Minibinder designs against the bacilysin biosynthesis oxidoreductase YwfH

Target, YwfH from Gammaproteobacteria: MKKTALKRILITCATSHMGSAVAAQLASTHELILTGRNTEKLTSIKREIEQEHPVLTQALDFFDPHSVDLCSEQIQKNNHSLDGIVFILPRIPPSGNVFPDDDEWHELYRKYFITPLRLLRQLTENNLLRQGCKIVMISGLSSKSALTNYATNNCIRHAWLGQAKTMALSLAGQKISVNTLSLGGVMTDAYIGKMQDKAQTQGISYDELMKNEVANIPLQKYASVDDVVEAVTALLGPLANHMTGQNMLLDGGFFKGY

Starting binder, 92 residues: MIENFLKVAKKYLDEESFELLKKAIEKKGDEISNEKLLEIHDDIMDYIINVSDEIGTNPEEDVKKGKKYSLKDVAEFLGMTAEEFLQKIENN

Predicted starting complex, target first:
Amino acid sequence: MKKTALKRILITCATSHMGSAVAAQLASTHELILTGRNTEKLTSIKREIEQEHPVLTQALDFFDPHSVDLCSEQIQKNNHSLDGIVFILPRIPPSGNVFPDDDEWHELYRKYFITPLRLLRQLTENNLLRQGCKIVMISGLSSKSALTNYATNNCIRHAWLGQAKTMALSLAGQKISVNTLSLGGVMTDAYIGKMQDKAQTQGISYDELMKNEVANIPLQKYASVDDVVEAVTALLGPLANHMTGQNMLLDGGFFKGY
Amino acid sequence: MIENFLKVAKKYLDEESFELLKKAIEKKGDEISNEKLLEIHDDIMDYIINVSDEIGTNPEEDVKKGKKYSLKDVAEFLGMTAEEFLQKIENN
């Protein structure tokens, strides 16, 4: 009797707090492929979370097309077909420039759109996405609520919405879903440290700073990392059996439009 | 706010970078606004957060282990040179 293959999830930028937290949640029930630039940290995370199911690691630098090619070739060579993708990009540098120059635009689209898209294209073209595969694209508020003067973030995140919708429509015949999770503020350990330092610079308490930072959020807090993990896990599960091409905000009510 | 800002910056920046930043801030003295100081704080910390998030660590723990950051790398993260970054401080 042929046993059904274990479900396999690819996680990009898996050394990030959110990426590693998602990996930790899924490790007990899925085989994982953890990718990112820091291979020592990927190995460390593998050791921390690996249980009964394999946790595989693979170097992946989204700024380098050769790294993308090697990553997809390893997945193909080993026939590591995927049942899900948690697609996290490196943080787009903030730039309060309405008119970035041509070279800045070329670099940003190359690094944060064209080269990362190369991975998704190769996985799709090489038939490495199983029927019913669920793709979760991690994005931010500027995919929906434009940040004044931040043309680069606004445009790149909208380019990904267009690409994600196109994939959702194009891949639906394989029962593949593609949904975007757009995050507001998230209380990672690094962000908590950043806010503690900002309170120190201002000479006020952490609690006073945070009250001001969340004042315009109806739920009066940023999301926890666990809130993000719950949302990602839901979009990898039955919720996405009939939900595709959506951009969902996890923002505590910050965006007040429809 | 300058004194507090410089204490935080000294925690993370390498000695050369810190001295360059300190000189630029001191040249402006009282002319630099608290809003500008917070902008500079956020610029530096955004880079540091990006580095720590990539390696999955805490920035304060990293500096206790000897890690230091350069203004060149901060500026490059923001799409400019270190000289351009310092010029924005001085030209406020």

All structures and binding effects described here are computed predictions, not measurements.

1. Glu54Arg likely makes the binder neither tighter nor looser than the starting design. Glu54, in the binder's third helix, forms a salt bridge with target Arg37. Arginine puts a like charge there instead, but also packs against target Phe63, while binder Asn50 gains a hydrogen bond to the backbone of target Arg91. These gains may offset the lost bridge. Glu54 stays.

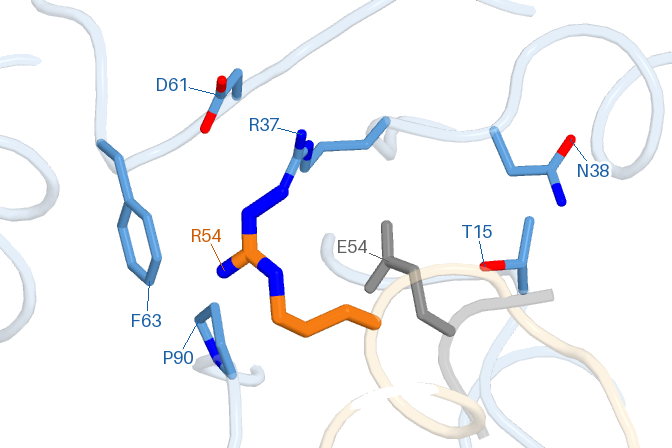
Glu54Arg near target Arg37 and Phe63, with the old side chain gray, the new one orange and target residues blue. Dashes in these pictures mark polar contacts in a single prediction; the description keeps to bonds found in a majority of the models.

2. The candidate with Asn4Arg, Asp46Gly, Ile49Arg and Pro59Trp is predicted to perform far worse than the starting design, and has no reliable docked position. Glycine removes binder Asp46's salt bridges to target Arg91 and Lys194, and arginine brings positive charge where Ile49 packs on target Ala190 and Lys194. Both look unfavorable, but their effects cannot be separated from the other mutations. None is kept.

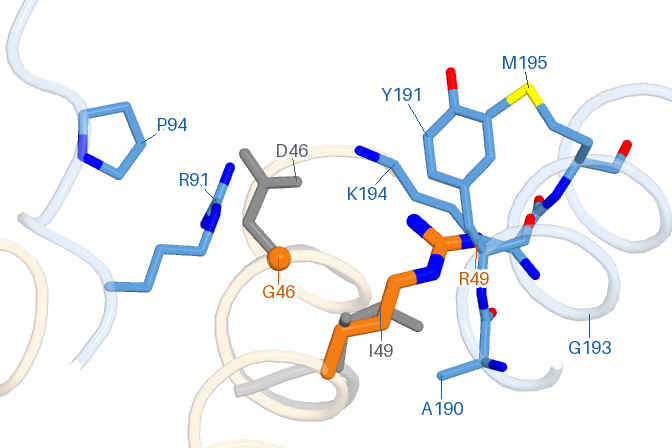
Ile49Arg and Asp46Gly, laid onto the earlier design's pose, near target Arg91, Ala190 and Lys194.

3. Asn4Ala versus the starting design: much weaker in the prediction, again without a dependable pose. Asn4, in the binder's first helix, rests against target Thr201. That modest contact hardly explains so large a loss, though it suggests that the longer, polar side chain helps seat this helix. Asn4 stays.

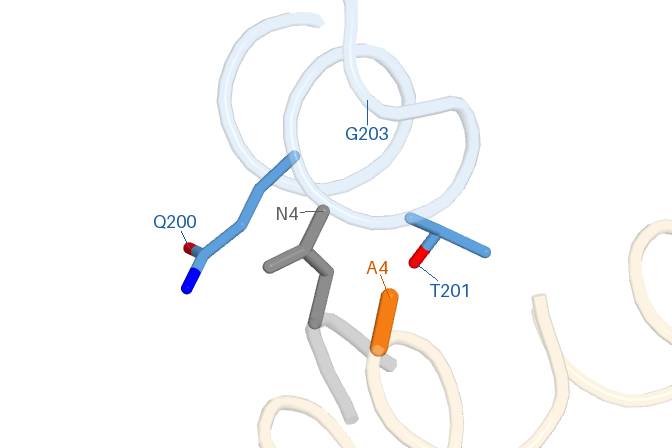
Asn4Ala beside target Gln200, Thr201 and Gly203.

4. The short version for Ser52Met: likely worse binding than the starting design. Ser52, in the third helix, only grazes target Ala190, whereas methionine packs against it. The added contact does not explain the decline; a long, flexible side chain may simply fit poorly here. Ser52 stays.

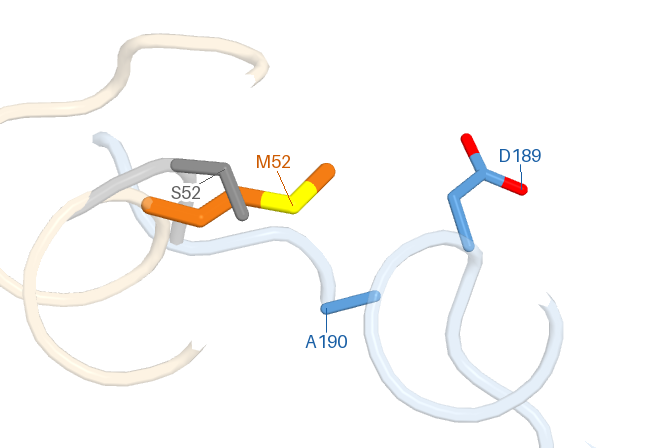
Ser52Met beside target Asp189 and Ala190.

5. Ile55Lys with Phe77Tyr likely makes the binder tighter than the starting design. Ile55, in the third helix, only brushes target Thr15, Asn38 and Lys41, while Lys55 hydrogen bonds through its backbone to target Asn38. In the fifth helix, tyrosine keeps phenylalanine's packing on target Pro93 and Pro94, whose rings suit an aromatic partner. Neither mutation can be credited alone. Both carry forward in the best design so far.

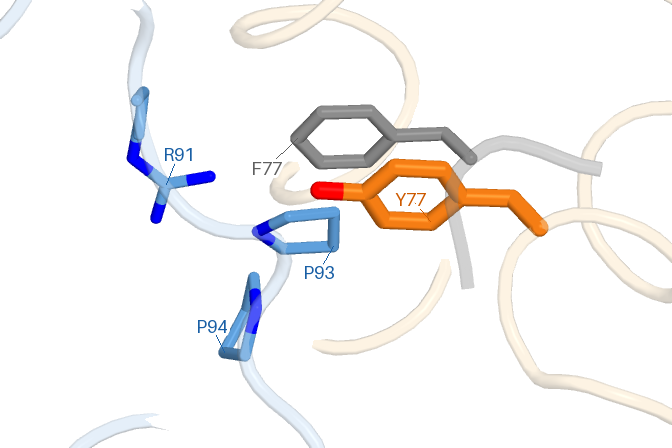
Phe77Tyr beside target Arg91, Pro93 and Pro94.

6. The His41Phe form is predicted to perform far better than the best design so far. His41, in the third helix, packs on target Asp197 and Lys198 and hydrogen bonds to target Thr201. Phenylalanine gives up that bond but extends the packing to Lys194, plausibly because a nonpolar ring lies well against the carbon stems of lysines. Binder Asn4 also gains a hydrogen bond to the backbone of target Gln200, binder Asp42 adds a salt bridge to Lys194, and binder Glu60 no longer sits close to the like-charged Asp197. Phe41 is kept.

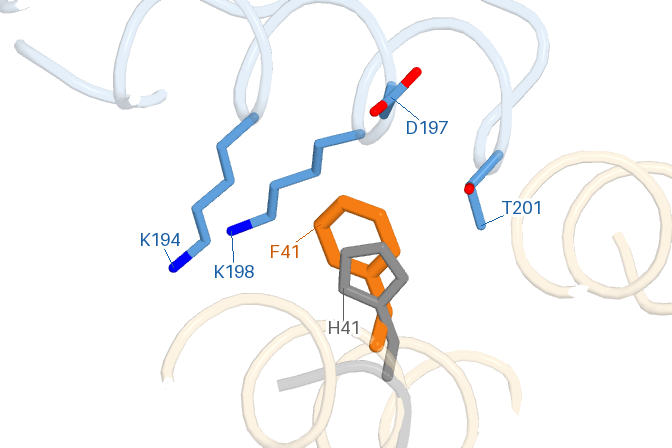
His41Phe among target Lys194, Asp197, Lys198 and Thr201.

7. Asn4Asp, Phe5Tyr, Phe41Glu and Met45Leu versus the best design so far: much weaker by prediction, with no convincing placement on the target. Binder Asn4 and Phe5 normally lie against target Thr201, and Met45 against target Lys194. Glutamate replaces the Phe41 ring with a negative charge near target Asp197, and aspartate lacks the amide that probably lets Asn4 donate its hydrogen bond. Either could contribute, and the whole set is dropped.

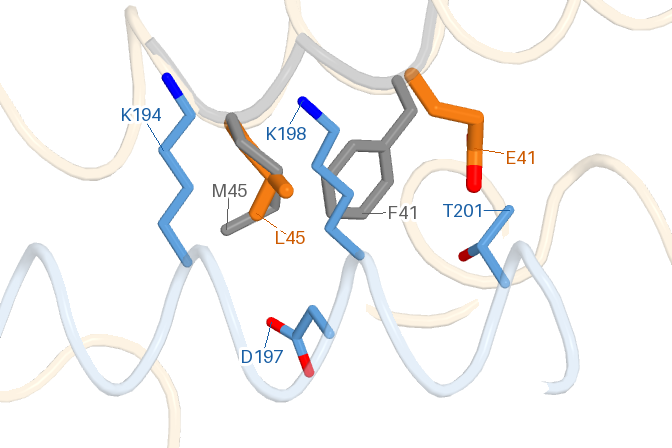
Phe41Glu and Met45Leu with target Lys194, Asp197, Lys198 and Thr201.

8. The short version for Glu60Gln: likely no change in binding from the best design so far. Glu60, in the fourth helix, now has no persistent target contact. Glutamine packs on target Gly193 and hydrogen bonds to target Asp197, but an exposed hydrogen bond may gain little over one to water. The mutation is not adopted here.

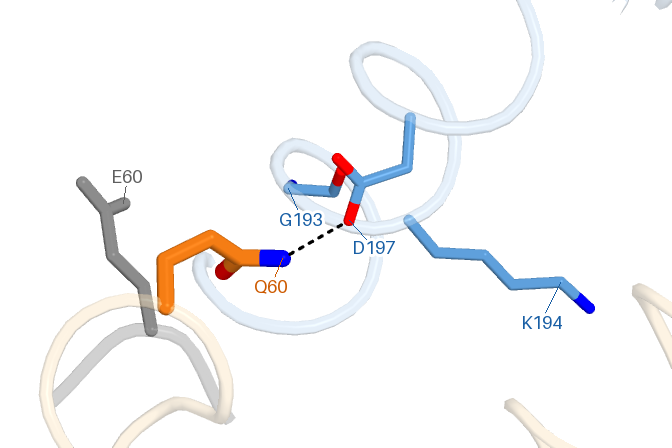
Glu60Gln near target Gly193, Lys194 and Asp197.

9. Leu38Ile, Asn50Tyr, Glu60Gln and Tyr77Phe together likely leave the binder neither tighter nor looser than the best design so far. Binder Ile38, in the third helix, keeps leucine's contact with target Gln202 but loses target Lys198. Tyr50 packs on target Arg91, which asparagine scarcely reaches, and Gln60 meets target Gly193. Phe77 still covers the target's prolines, so that packing does not need the hydroxyl. Small effects may cancel, and the set is not kept.

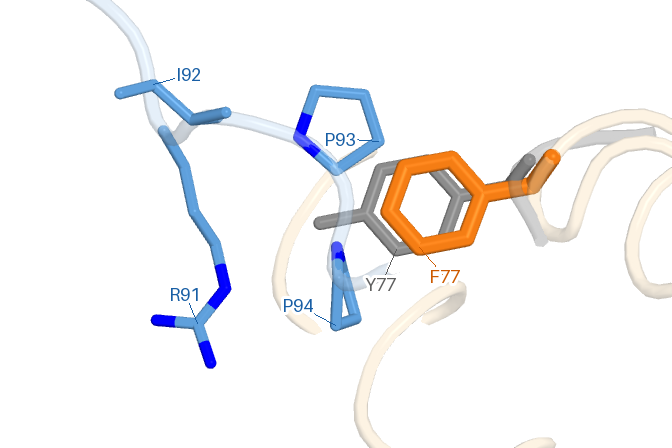
Tyr77Phe beside target Arg91, Ile92, Pro93 and Pro94.

10. The Pro59Leu form is predicted to perform worse than the best design so far. Pro59, in the fourth helix, packs on target Ala190. Leucine makes no lasting contact, and neighboring binder Asn58 loses Ala190 too. Proline's rigidity probably holds this stretch against the target, so it stays.

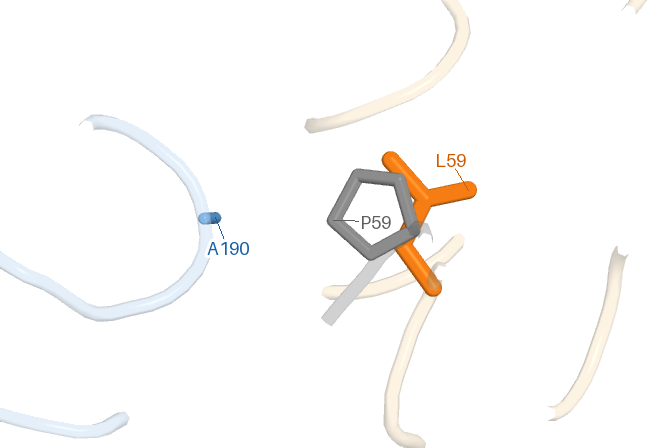
Pro59Leu beside target Ala190.

11. Met1Gly, Lys22Glu, Leu38Val and Val74Ile versus the best design so far: much weaker in the model. Glycine trades Met1's packing on target Thr201 and Gln202 for a backbone hydrogen bond with Thr201, and Val38 keeps Gln202 but loses target Lys198. Binder positions 22 and 74 make no regular target contact in either form. Binder Asn4 also loses its hydrogen bond, and Ile49 its contact with target Ala190. Trimming the side chains around Gln202 may loosen the fit, though no single cause is isolated. All are discarded.

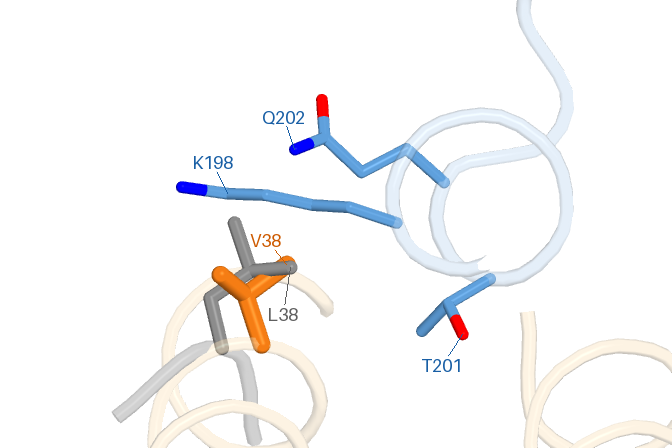
Leu38Val near target Lys198, Thr201 and Gln202.

12. The short version for Leu38Ile, Glu54Asp, Asn58Val and Glu60Gln: likely better binding than the best design so far. The shorter Asp54 keeps the salt bridge to target Arg37 and adds a hydrogen bond from its backbone to target Thr15. Val58, in a binder loop, retains target Asp189 but lets go of Ala190. Ile38 and Gln60 contact target Gln202 and Gly193, as in candidate 9. That candidate showed no gain, which points tentatively to positions 54 and 58 or to the combination. All four carry forward.

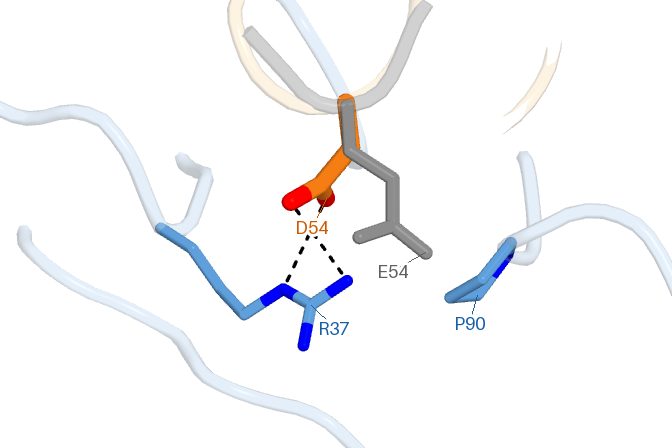
Glu54Asp near target Arg37 and Pro90.

13. Val58Thr likely makes the binder neither tighter nor looser than the best design so far. Threonine, similar in shape to valine, keeps the packing on target Asp189 and also reaches Ala190. This loop position seems indifferent to the added hydroxyl. Val58 stays.

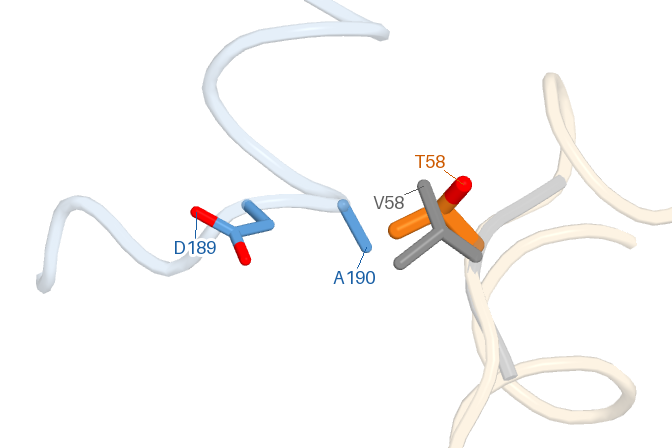
Val58Thr beside target Asp189 and Ala190.

14. The Asn50Tyr form is expected to perform on a par with the best design so far. The ring packs on target Arg91, where asparagine makes only glancing contact, and binder Leu78 picks up target Pro94. Binder Asp54, however, loses its backbone hydrogen bond to target Thr15, so the changes may balance. Asn50 stays.

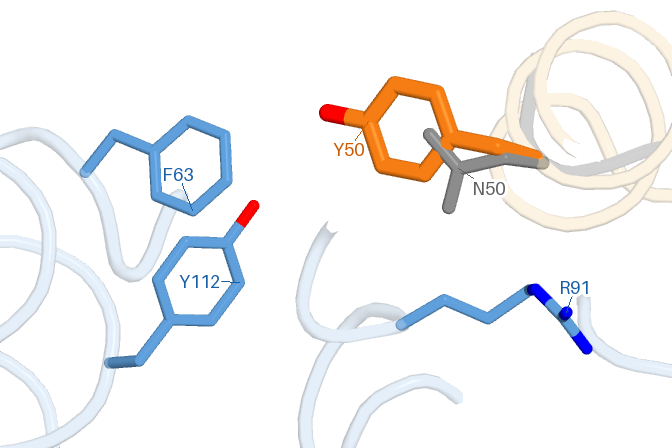
Asn50Tyr near target Phe63, Arg91 and Tyr112.

15. Val8Ile, Phe41Leu, Asp42Asn and Ile49Val versus the best design so far: much weaker as modelled, with the binder shifted on the target. Binder position 8 leaves target Asp197 and Gln200 and hardly reaches Thr201. Leu41 lies on Thr201 instead of Lys194, Asp197 and Lys198. Asn42 trades the salt bridges to both lysines for a hydrogen bond to Gln202, and Val49 moves off Ala190 onto Tyr191 and Met195 while keeping Lys194. Losing the ring and the charge together plausibly unseats the binder, though individual effects are unresolved. None is kept.

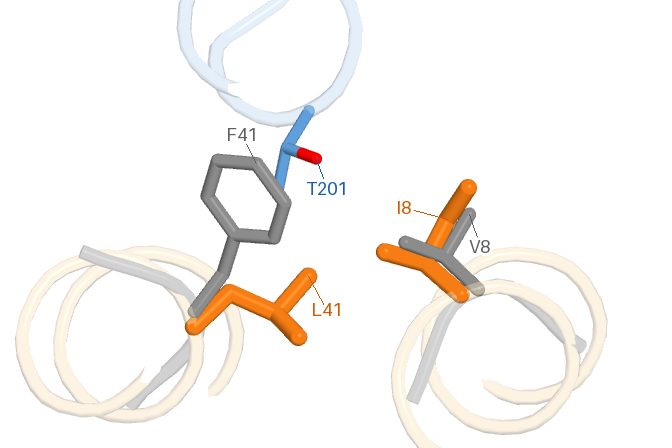
Phe41Leu and Val8Ile near target Thr201, with the old binder laid onto the new pose.

16. The short version for Ala24Val with Val58Thr: likely no change in binding from the best design so far. Binder position 24, in the second helix, makes no sustained target contact with either residue, and Thr58 again packs on target Asp189 and Ala190. The result matches Val58Thr alone, and neither mutation is adopted.

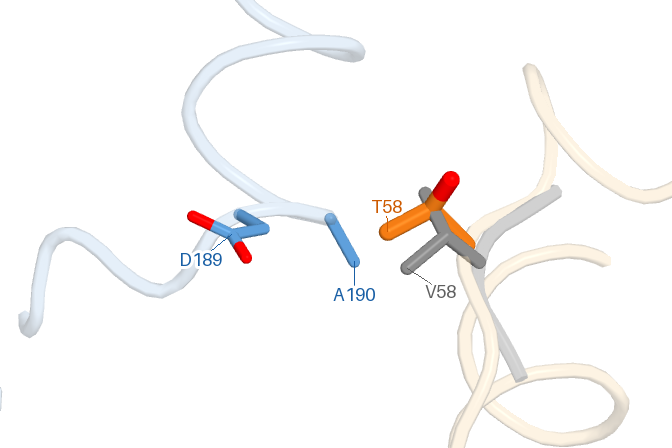
Val58Thr with target Asp189 and Ala190.

17. Asp54Glu likely leaves the binder neither tighter nor looser than the best design so far. Glutamate keeps the salt bridge to target Arg37 but loses the backbone hydrogen bond to Thr15, while binder Asp46 and Leu78 gain packing on target Pro94. Since this reversal costs nothing evident, Glu54Asp alone probably does not explain candidate 12's gain. Asp54 stays.

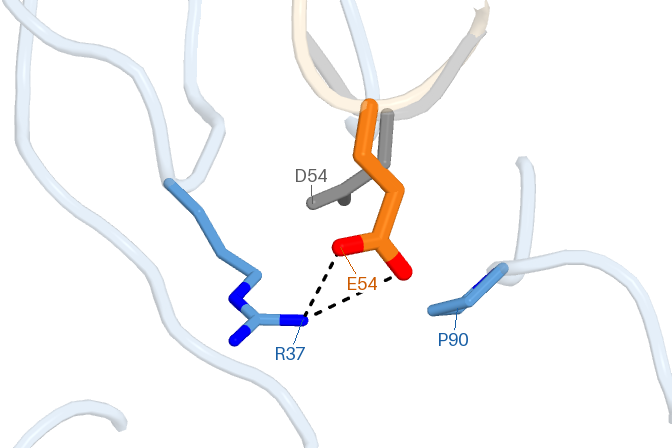
Asp54Glu near target Arg37 and Pro90.

The best design overall is candidate 12, which carries Leu38Ile, His41Phe, Glu54Asp, Ile55Lys, Asn58Val, Glu60Gln and Phe77Tyr. It is predicted to bind far better than the starting design, with a confidently modelled interface.

Final binder: MIENFLKVAKKYLDEESFELLKKAIEKKGDEISNEKLIEIFDDIMDYIINVSDDKGTVPQEDVKKGKKYSLKDVAEYLGMTAEEFLQKIENN

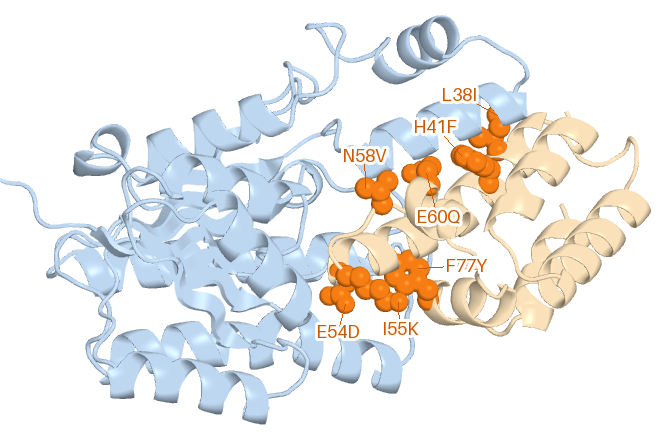
The final complex, with the target pale blue, the binder pale orange and side chains that differ from the start as orange spheres.

The predictions favor a binder that grips the target's helical stretch from Ala190 to Gln202. The clearest preference is for a nonpolar aromatic ring at binder position 41, across target Lys194, Asp197 and Lys198. Around it, binder Asp42 and Asp46 supply negative charge for the lysines, while Met45 and Ile49 provide hydrophobic packing. In the binder's first helix, Asn4 offers an amide to the target Gln200 backbone, Met1, Phe5 and Val8 pack along the target helix, and Lys11 and Tyr12 pair with target Asp197. Binder Pro59 is favored against target Ala190, and either phenylalanine or tyrosine at position 77 covers target Pro93 and Pro94.

Binder positions 50, 54, 58 and 60 appear tolerant, and extra contacts there do not reliably improve predicted binding. The predictions argue against alanine at position 4, methionine at 52 and leucine at 59. Less certainly, because these changes come only in groups, they also disfavor removing the ring at 41, neutralizing the acids at 42 or 46, and shortening the side chains at 1 and 38.